# Mutating a minibinder against a GNAT family N-acetyltransferase

The target is a GNAT family N-acetyltransferase.

Target sequence: MADWELRPAEDADVEQIAELRAVTMRPDLERLGRFDPDRVRQRLRNGFAAEHTWVIEVEGAFAGCVALRPDVDAHWLEHFYLDPRWHGRGIGSAVLGTLLERCDREHLVVRVNVLHGSRARWLYERHGFTAVTETPVDIFMLRAPR

Starting binder sequence: RRYVRLSREEFDRLRRRLVRLYRRAKRRGRLTPDLALLFPIAQTIFDAARRNYGDGQVVISEEDFRVILEFFAAAGDD

Backbone model:
Amino acid sequence: MADWELRPAEDADVEQIAELRAVTMRPDLERLGRFDPDRVRQRLRNGFAAEHTWVIEVEGAFAGCVALRPDVDAHWLEHFYLDPRWHGRGIGSAVLGTLLERCDREHLVVRVNVLHGSRARWLYERHGFTAVTETPVDIFMLRAPR
Amino acid sequence: RRYVRLSREEFDRLRRRLVRLYRRAKRRGRLTPDLALLFPIAQTIFDAARRNYGDGQVVISEEDFRVILEFFAAAGDD
Repeated sequence: MADWELRPAEDADVEQIAELRAVTMRPDLERLGRFDPDRVRQRLRNGFAAEHTWVIEVEGAFAGCVALRPDVDAHWLEHFYLDPRWHGRGIGSAVLGTLLERCDREHLVVRVNVLHGSRARWLYERHGFTAVTETPVDIFMLRAPR
Repeated sequence: RRYVRLSREEFDRLRRRLVRLYRRAKRRGRLTPDLALLFPIAQTIFDAARRNYGDGQVVISEEDFRVILEFFAAAGDD
């Protein structure tokens, strides 16, 4: 596995992350008939909080991000994007596993939403997430601490 | 499939009540296993419904709404 690290995000990362969101979410959003190139980027900018976000670096370079936003006795896992060049190498699973171990130590429930038909659903299910409810666009999933 | 329709005000009031009752039970040392199980499920249902918009209405399936009611019934015993 290529060497990966997490670093705290900074405000300066926001545009690079917005671009990555557009790239990584495009196939699923197009399938759902909901891709808008400006809106997909702007929703990241509006929801970005550096204090809750890590950048994923692979071999010293920007490769992705992930955020854990606090809620009542829980966290939302959101903005989890990985550059397609690094897909299929176990990096996403390793990053997720590391964050979930932290949540377990803090006894935190983790919640996530995933687009209908997204392959990410199976990644979350392998890590102990279960589907709770759905909207026409999203599946909402929950993971209890271990 | 059947649905419950709530105004935004009704929805917000129920969501705030859910959190208030959970926090009260926790503060009083009365967080039963039922409340501990039901709260994160109900919270997730509310968050999903917040994203399921219509013309001034929030829509929740009857199945999901029964979970919310089950939480309130369990919390009301406290």

All structures and binding outcomes here are computational predictions, and none has been measured in the laboratory.

## Q43E

In the starting binder, Gln43 on helix 2 lies against the target's Arg111 and hydrogen-bonds to it. Replacing it with glutamate is predicted to weaken binding. An acid beside an arginine looks reasonable, yet the mutant cannot be placed on the target with confidence. Perhaps the nearby target acids Asp71 and Asp73 offset the attraction.

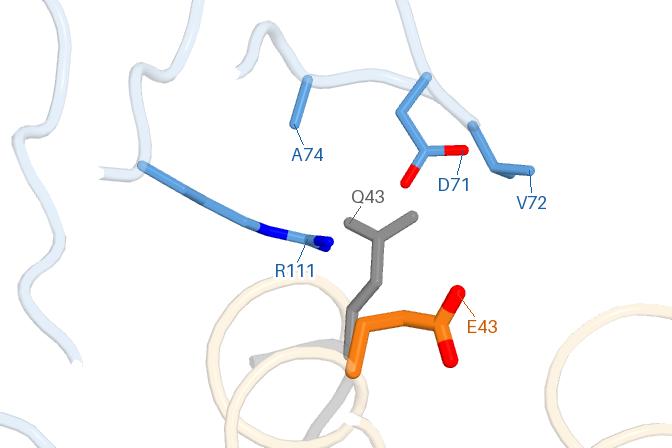
Q43E near the target's Asp71, Val72 and Arg111, with the old side chain in gray, the new one in orange and target residues in blue. These views use one predicted model apiece and draw its polar contacts as dashes; only those that persist from model to model count as bonds in the text.

## I45W

The binder's Ile45, also on helix 2, only grazes the target strand at Val132 and Thr133. Tryptophan here is predicted to be very harmful, and no reliable complex emerges. The indole may be too large to fit without displacing the helix or disturbing the binder's own packing.

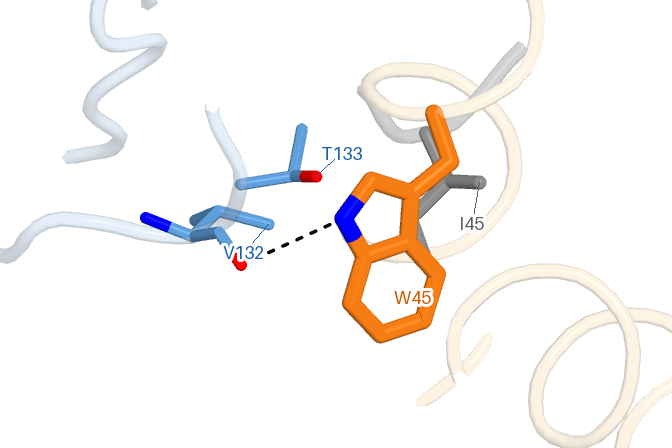
I45W beside the target's Val132 and Thr133.

## Y22R

On binder helix 1, Tyr22 rests against the target's loop residues Val72 and Asp73 and hydrogen-bonds to the aspartate. The arginine mutant is predicted to strengthen binding and becomes the parent sequence.

Arg22 forms a salt bridge with Asp73, and trading a neutral hydrogen bond for a charged pair probably suits this acidic loop. Other binder residues adjust too: Thr44 gains a hydrogen bond to the target's Arg111, while Lys26 loses its bridge to Asp73, Phe39 leaves Val72 and Gln43 loosens from Arg111.

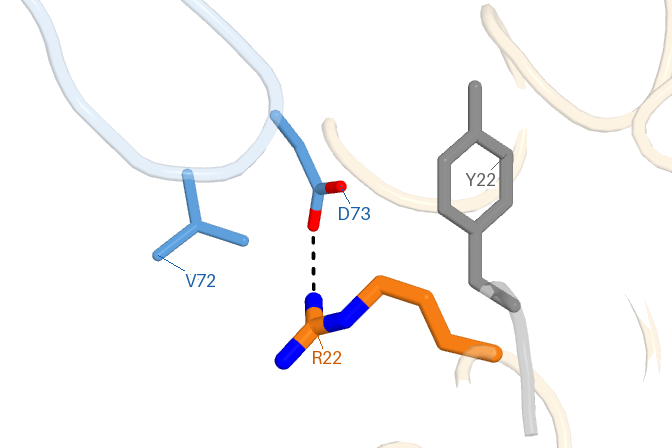
Y22R with the target's Val72 and Asp73.

## T44V

Thr44, in the middle of binder helix 2, now hydrogen-bonds to the target's Arg111 and sits against the strand residues Val132 and Phe140. Predicted binding weakens with valine in its place. Val44 has nearly the same shape and touches all of these residues, but it has no hydroxyl, so the lost hydrogen bond is the likely cost.

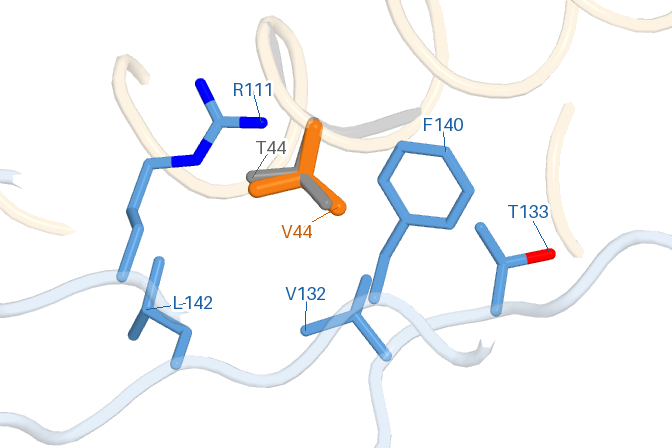
T44V among the target's Arg111, Val132 and Phe140.

## P40A

The ring of the binder's Pro40 nestles against the target's Asp73, Val109 and Leu142. Shortening it to alanine is predicted to be harmful. Ala40 only brushes those residues and Arg111, which suggests that a methyl group leaves this partly hydrophobic spot underfilled.

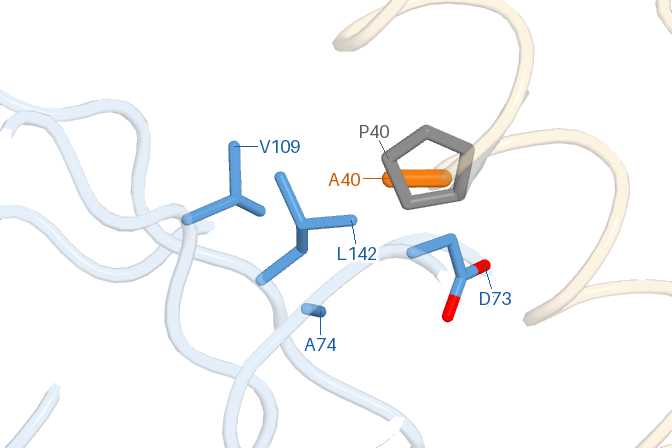
P40A facing the target's Asp73, Val109 and Leu142.

## R22H, L37V and Q43H

This mutant changes the binder's Arg22, which pairs with the target's Asp73; Leu37, which touches Ala144; and Gln43, which skims Asp73 and Arg111. Together the mutations are predicted to weaken binding.

His22 holds Asp73 by a hydrogen bond instead of a salt bridge, and Val37 has no lasting contact. His43 meets Val72 and hydrogen-bonds to Arg111, while the binder's Lys26 and Phe39 return to Asp73 and Val72. The losses seem to outweigh these gains, though no single mutation can be blamed.

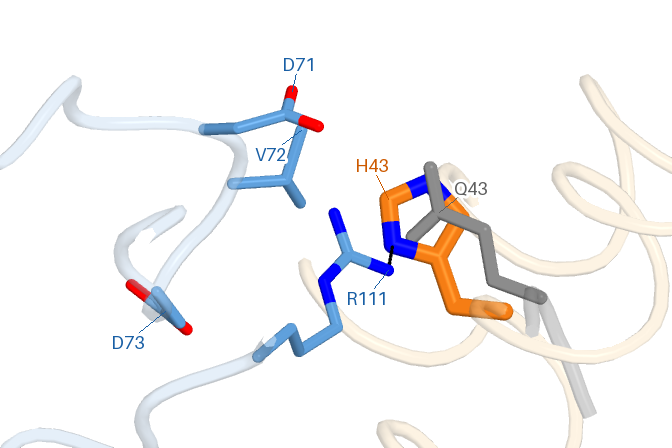
Q43H with the target's Asp71, Val72, Asp73 and Arg111.

## V59L

Val59 lies on the binder's second strand and makes no sustained contact with the target. Leucine is predicted to be harmless but no better, so the parent sequence stays. Leu59 is also clear of the interface, as one might expect of a conservative swap here.

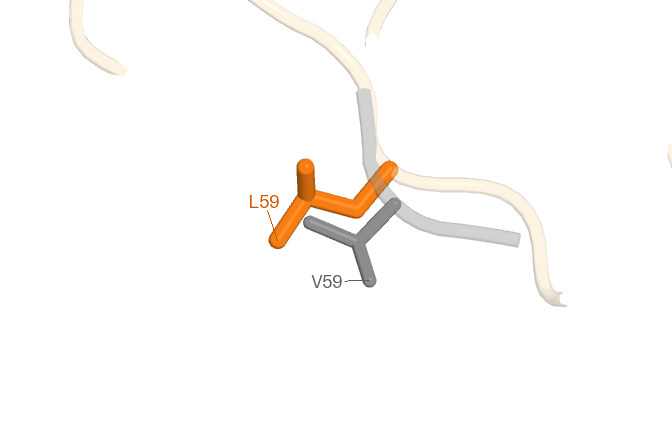
V59L, with no target residue near enough to show.

## Q43E with Arg22 present

In the current parent sequence, Gln43 only lightly touches the target's Asp73 and Arg111. This time glutamate leaves predicted binding about the same and is not kept. Glu43 makes just a glancing contact with Arg111, and the binder's Arg22 picks up Val72. Glutamine was doing less in this background, so there was probably less to lose.

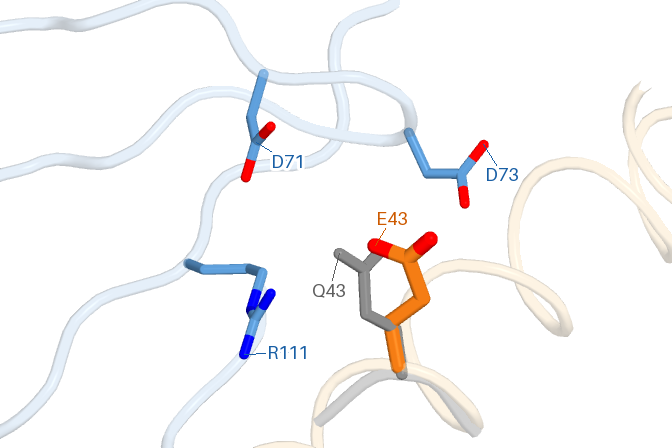
Q43E near the target's Asp71, Asp73 and Arg111.

## R51V

Toward the end of binder helix 2, Arg51 forms a salt bridge with the target's Asp138 and lies across Phe140. Valine is predicted to weaken binding. Val51 contacts only the target's Thr135, apparently lacking both the reach and the charge to serve arginine's partners.

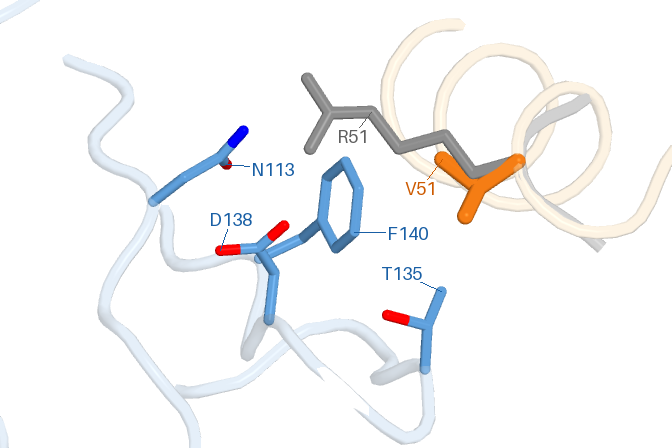
R51V with the target's Thr135, Asp138 and Phe140.

## A48V

The binder's Ala48 sits directly against the target's Phe140. A large loss of binding is predicted for valine, with no trustworthy bound arrangement. The helix probably approaches the ring too closely to accept a branched side chain, and valine's lower helix propensity may add to the penalty.

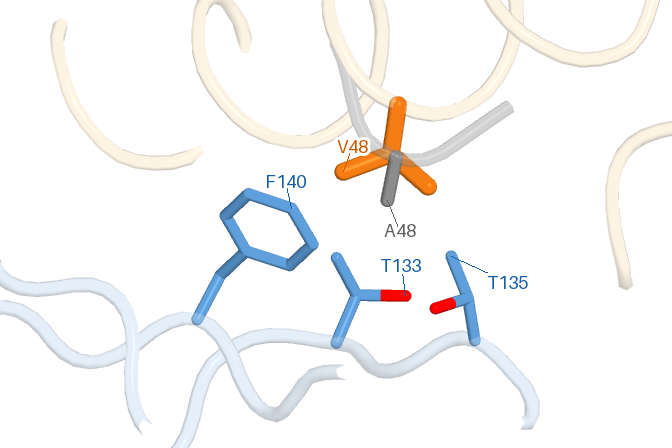
A48V beside the target's Thr133, Thr135 and Phe140.

## R51W

Here tryptophan replaces the binder's Arg51, the partner of the target's Asp138 and Phe140. This mutation is predicted to be harmful. Trp51 keeps the contact with Phe140, and the binder's Phe39 gains one with Asp73, but the salt bridge is gone. Taken with the valine mutant, this suggests that covering the ring cannot replace pairing with Asp138.

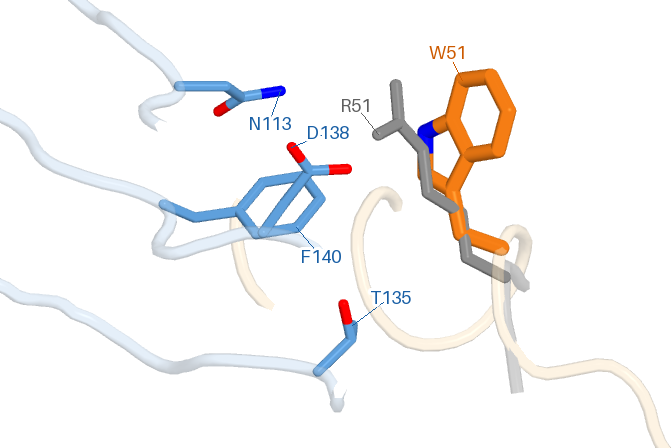
R51W with the target's Asp138 and Phe140.

## P40N

The binder's Pro40, lying against the target's Asp73, Val109 and Leu142, becomes asparagine. The mutation is predicted to be neutral and is not carried forward.

Asn40 retains Val109 and hydrogen-bonds to Arg111. The binder's Gln43 settles against that arginine too, while Thr44 loses its hydrogen bond to it. The new interactions may balance the lost ones, a compensation that alanine's methyl group could not offer.

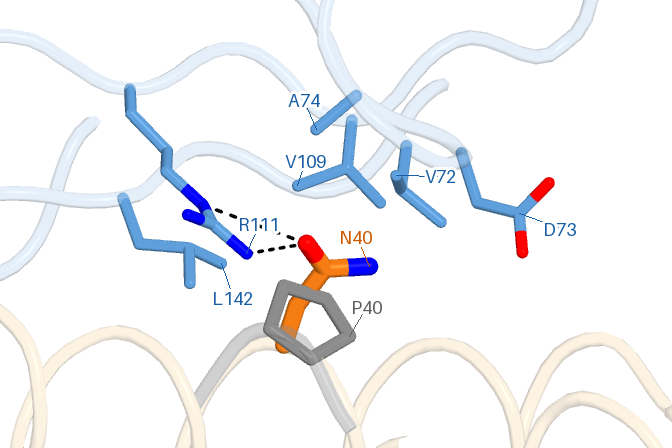
P40N near the target's Val109, Arg111 and Leu142.

## T44Y

Tyrosine takes the place of the binder's Thr44, which hydrogen-bonds to the target's Arg111 and contacts Val132 and Phe140. It is predicted to weaken binding severely, and the mutant has no dependable docked structure. Tyrosine keeps a hydroxyl, but at the far end of a ring that probably cannot fit between the helix and the target's sheet.

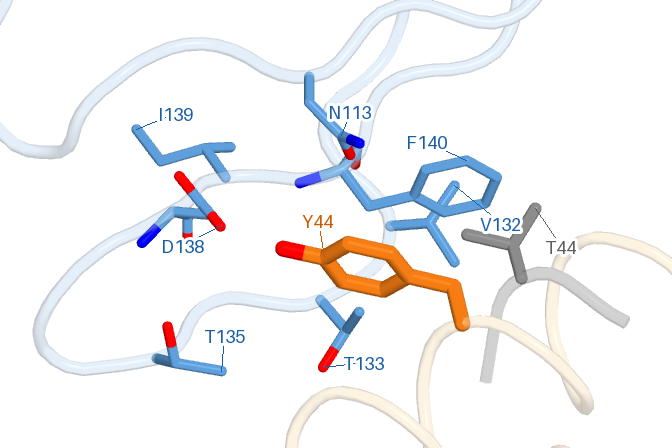
T44Y with the target's Val132, Thr133 and Phe140.

## L37F, I41A and R51K

Along binder helix 2, Leu37 touches the target's Ala144, Ile41 touches Leu142, and Arg51 engages Asp138 and Phe140. Mutating all three is predicted to be very harmful. The complex is too uncertain for its contacts to be read. Crowding at 37, a cavity at 41 and a shorter cation at 51 are all plausible causes, and this mutant cannot separate them.

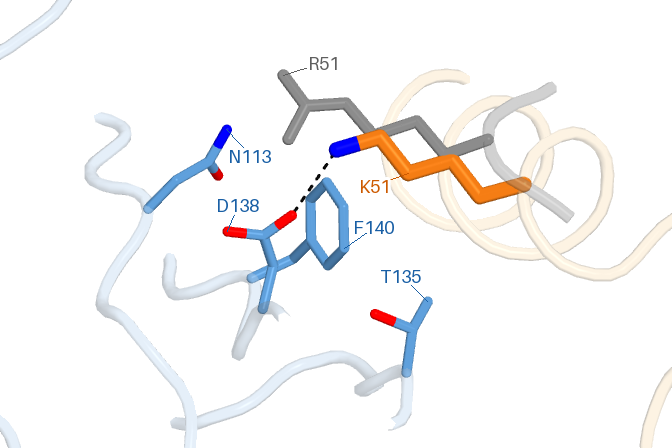
R51K near the target's Asp138 and Phe140.

## R50Q

Arg50 is on binder helix 2 but has no persistent contact with the target. Glutamine is predicted to be helpful, and this mutant becomes the parent sequence. Gln50 does not engage the target either, and the only new contact is between the binder's Arg22 and the target's Val72. Removing a positive charge may act indirectly, but the contacts do not really explain the gain.

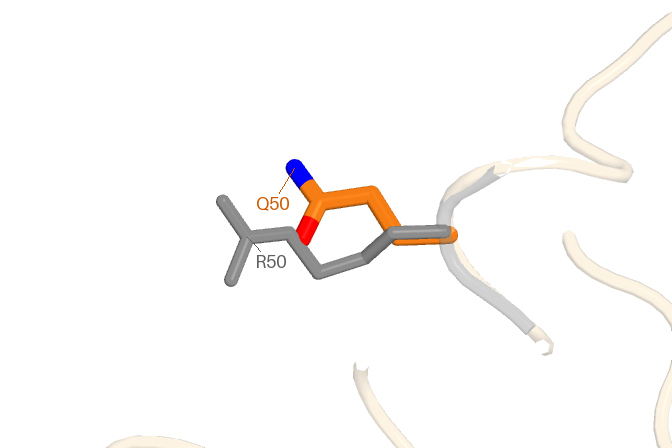
R50Q, with no target residue close enough to draw.

## T44V with Gln50 present

In the new parent sequence, Thr44 still hydrogen-bonds to the target's Arg111 and rests on Val132 and Phe140. Valine is now predicted to weaken binding greatly. Val44 again keeps the packing and loses the hydrogen bond, and the binder's Leu37 also comes away from the target's Ala144. The hydroxyl may help seat the whole helix.

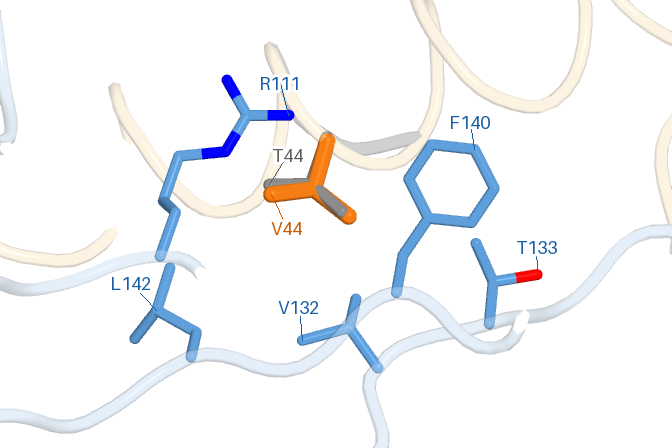
T44V against the target's Arg111, Val132 and Phe140.

## P40A, Q43R and V59L

In this mutant, the binder's Pro40 starts out against the target's Asp73, Val109 and Leu142, Gln43 only grazes Asp73 and Arg111, and Val59 is off the interface. The combination is predicted to strengthen binding, and all three mutations enter the parent sequence.

Arg43 lies along Val72, hydrogen-bonds to its backbone and forms a salt bridge with Asp73. Ala40 touches its neighbors only lightly, Leu59 stays clear of the target, and the binder's Leu37 gains Val109. In an earlier background, P40A alone was predicted to be harmful and V59L neutral. That makes Arg43 the likeliest contributor, but it is never tested alone, and the mutations may cooperate.

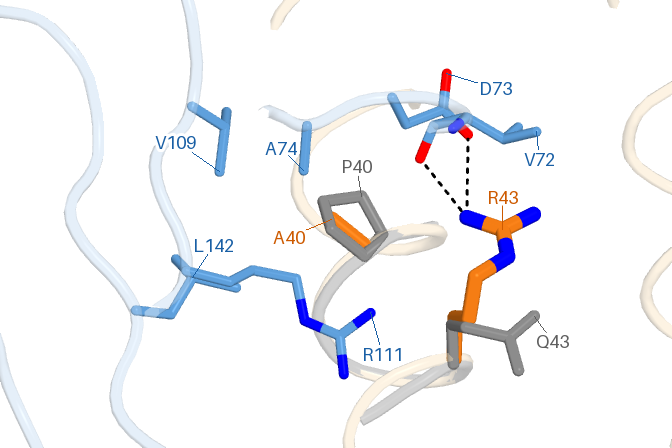
P40A and Q43R with the target's Val72, Asp73, Val109 and Leu142.

## D55T

Asp55 sits in a binder loop with no regular target contact. Threonine is predicted to weaken binding. Thr55 is also off the interface, yet the binder's Leu37 loses Val109, and Arg43 stops packing against Val72, pairs with Asp71 and comes close to the like-charged Arg111. Aspartate may help shape the loop, though the link to these distant shifts is unclear.

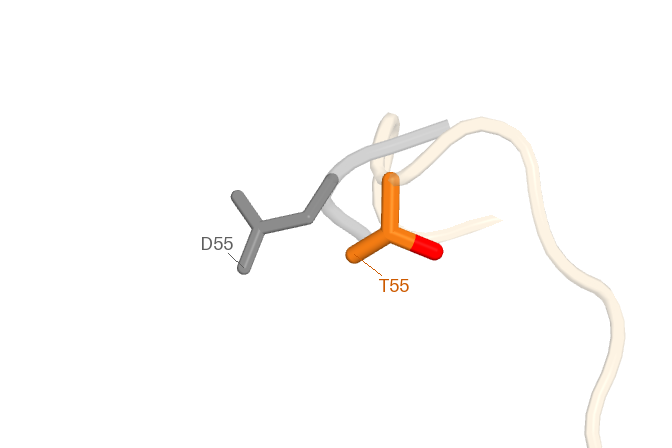
D55T, with no target residue within drawing range.

## R15H, T44V and R51K

Arg15 on binder helix 1 makes no lasting target contact, Thr44 engages the target's Arg111, Val132 and Phe140, and Arg51 holds Asp138 and Phe140. This triple mutant is predicted to be harmful.

His15 stays off the interface, Val44 lacks the hydrogen bond, and Lys51 keeps Phe140 but loses the salt bridge despite its charge. The binder's Arg43 again shifts from Val72 toward Asp71 and Arg111. The lost polar contacts fit the earlier results at 44 and 51, although their shares cannot be assigned.

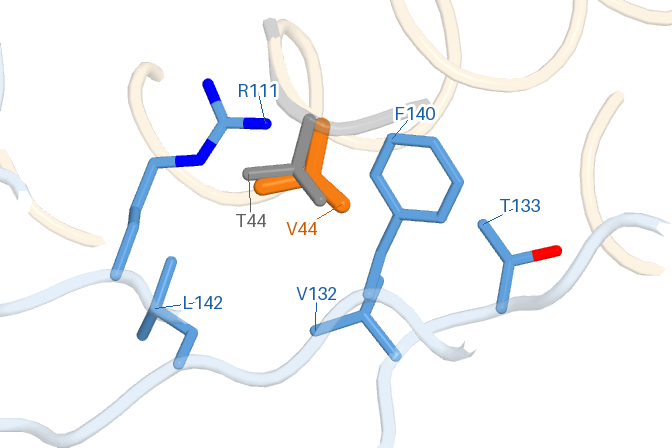
T44V with the target's Arg111, Val132 and Phe140.

## What the target wants from a binder

The best design carries Y22R, P40A, Q43R, R50Q and V59L. It is predicted to bind far better than the starting binder, and its interface is modelled with confidence.

Final binder sequence: RRYVRLSREEFDRLRRRLVRLRRRAKRRGRLTPDLALLFAIARTIFDAAQRNYGDGQVLISEEDFRVILEFFAAAGDD

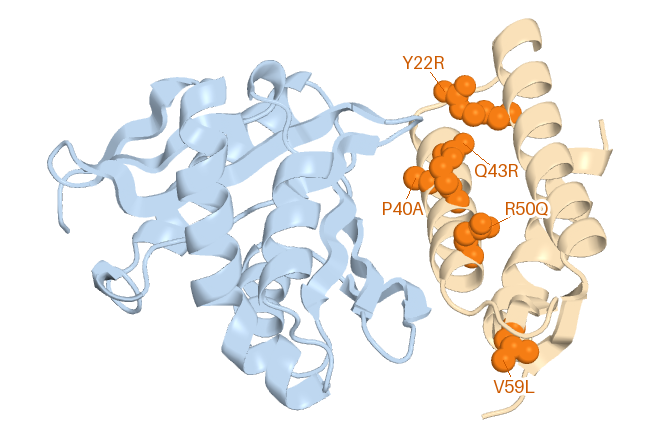
The final complex, with the target in pale blue, the binder in pale orange and side chains that differ from the start as orange spheres.

The predictions favor long, positive side chains facing the target's acids. Arginines at binder positions 22 and 43 share Asp73 and lie against Val72, with the more direct evidence for 22. Arginine at 51 reaches Asp138 while covering Phe140, which none of its replacements is seen to do.

Where helix 2 crosses the target's sheet, they favor small residues: threonine at 44, with its hydroxyl on Arg111, and alanine at 48, against Phe140. The binder's Leu37 adds hydrophobic contact with Val109 and Ala144. Its Asp47 pairs with Arg111 and its Asp64 hydrogen-bonds to Thr133, though neither is tested by mutation. Position 40 appears to depend on context, and away from the interface the predictions prefer Gln50 and Asp55 for reasons that remain uncertain.

The changes they disfavor are added bulk at 44, 45 or 48, loss of the hydroxyl at 44 and loss of the salt bridge at 51, while an acid at 43 is neutral at best.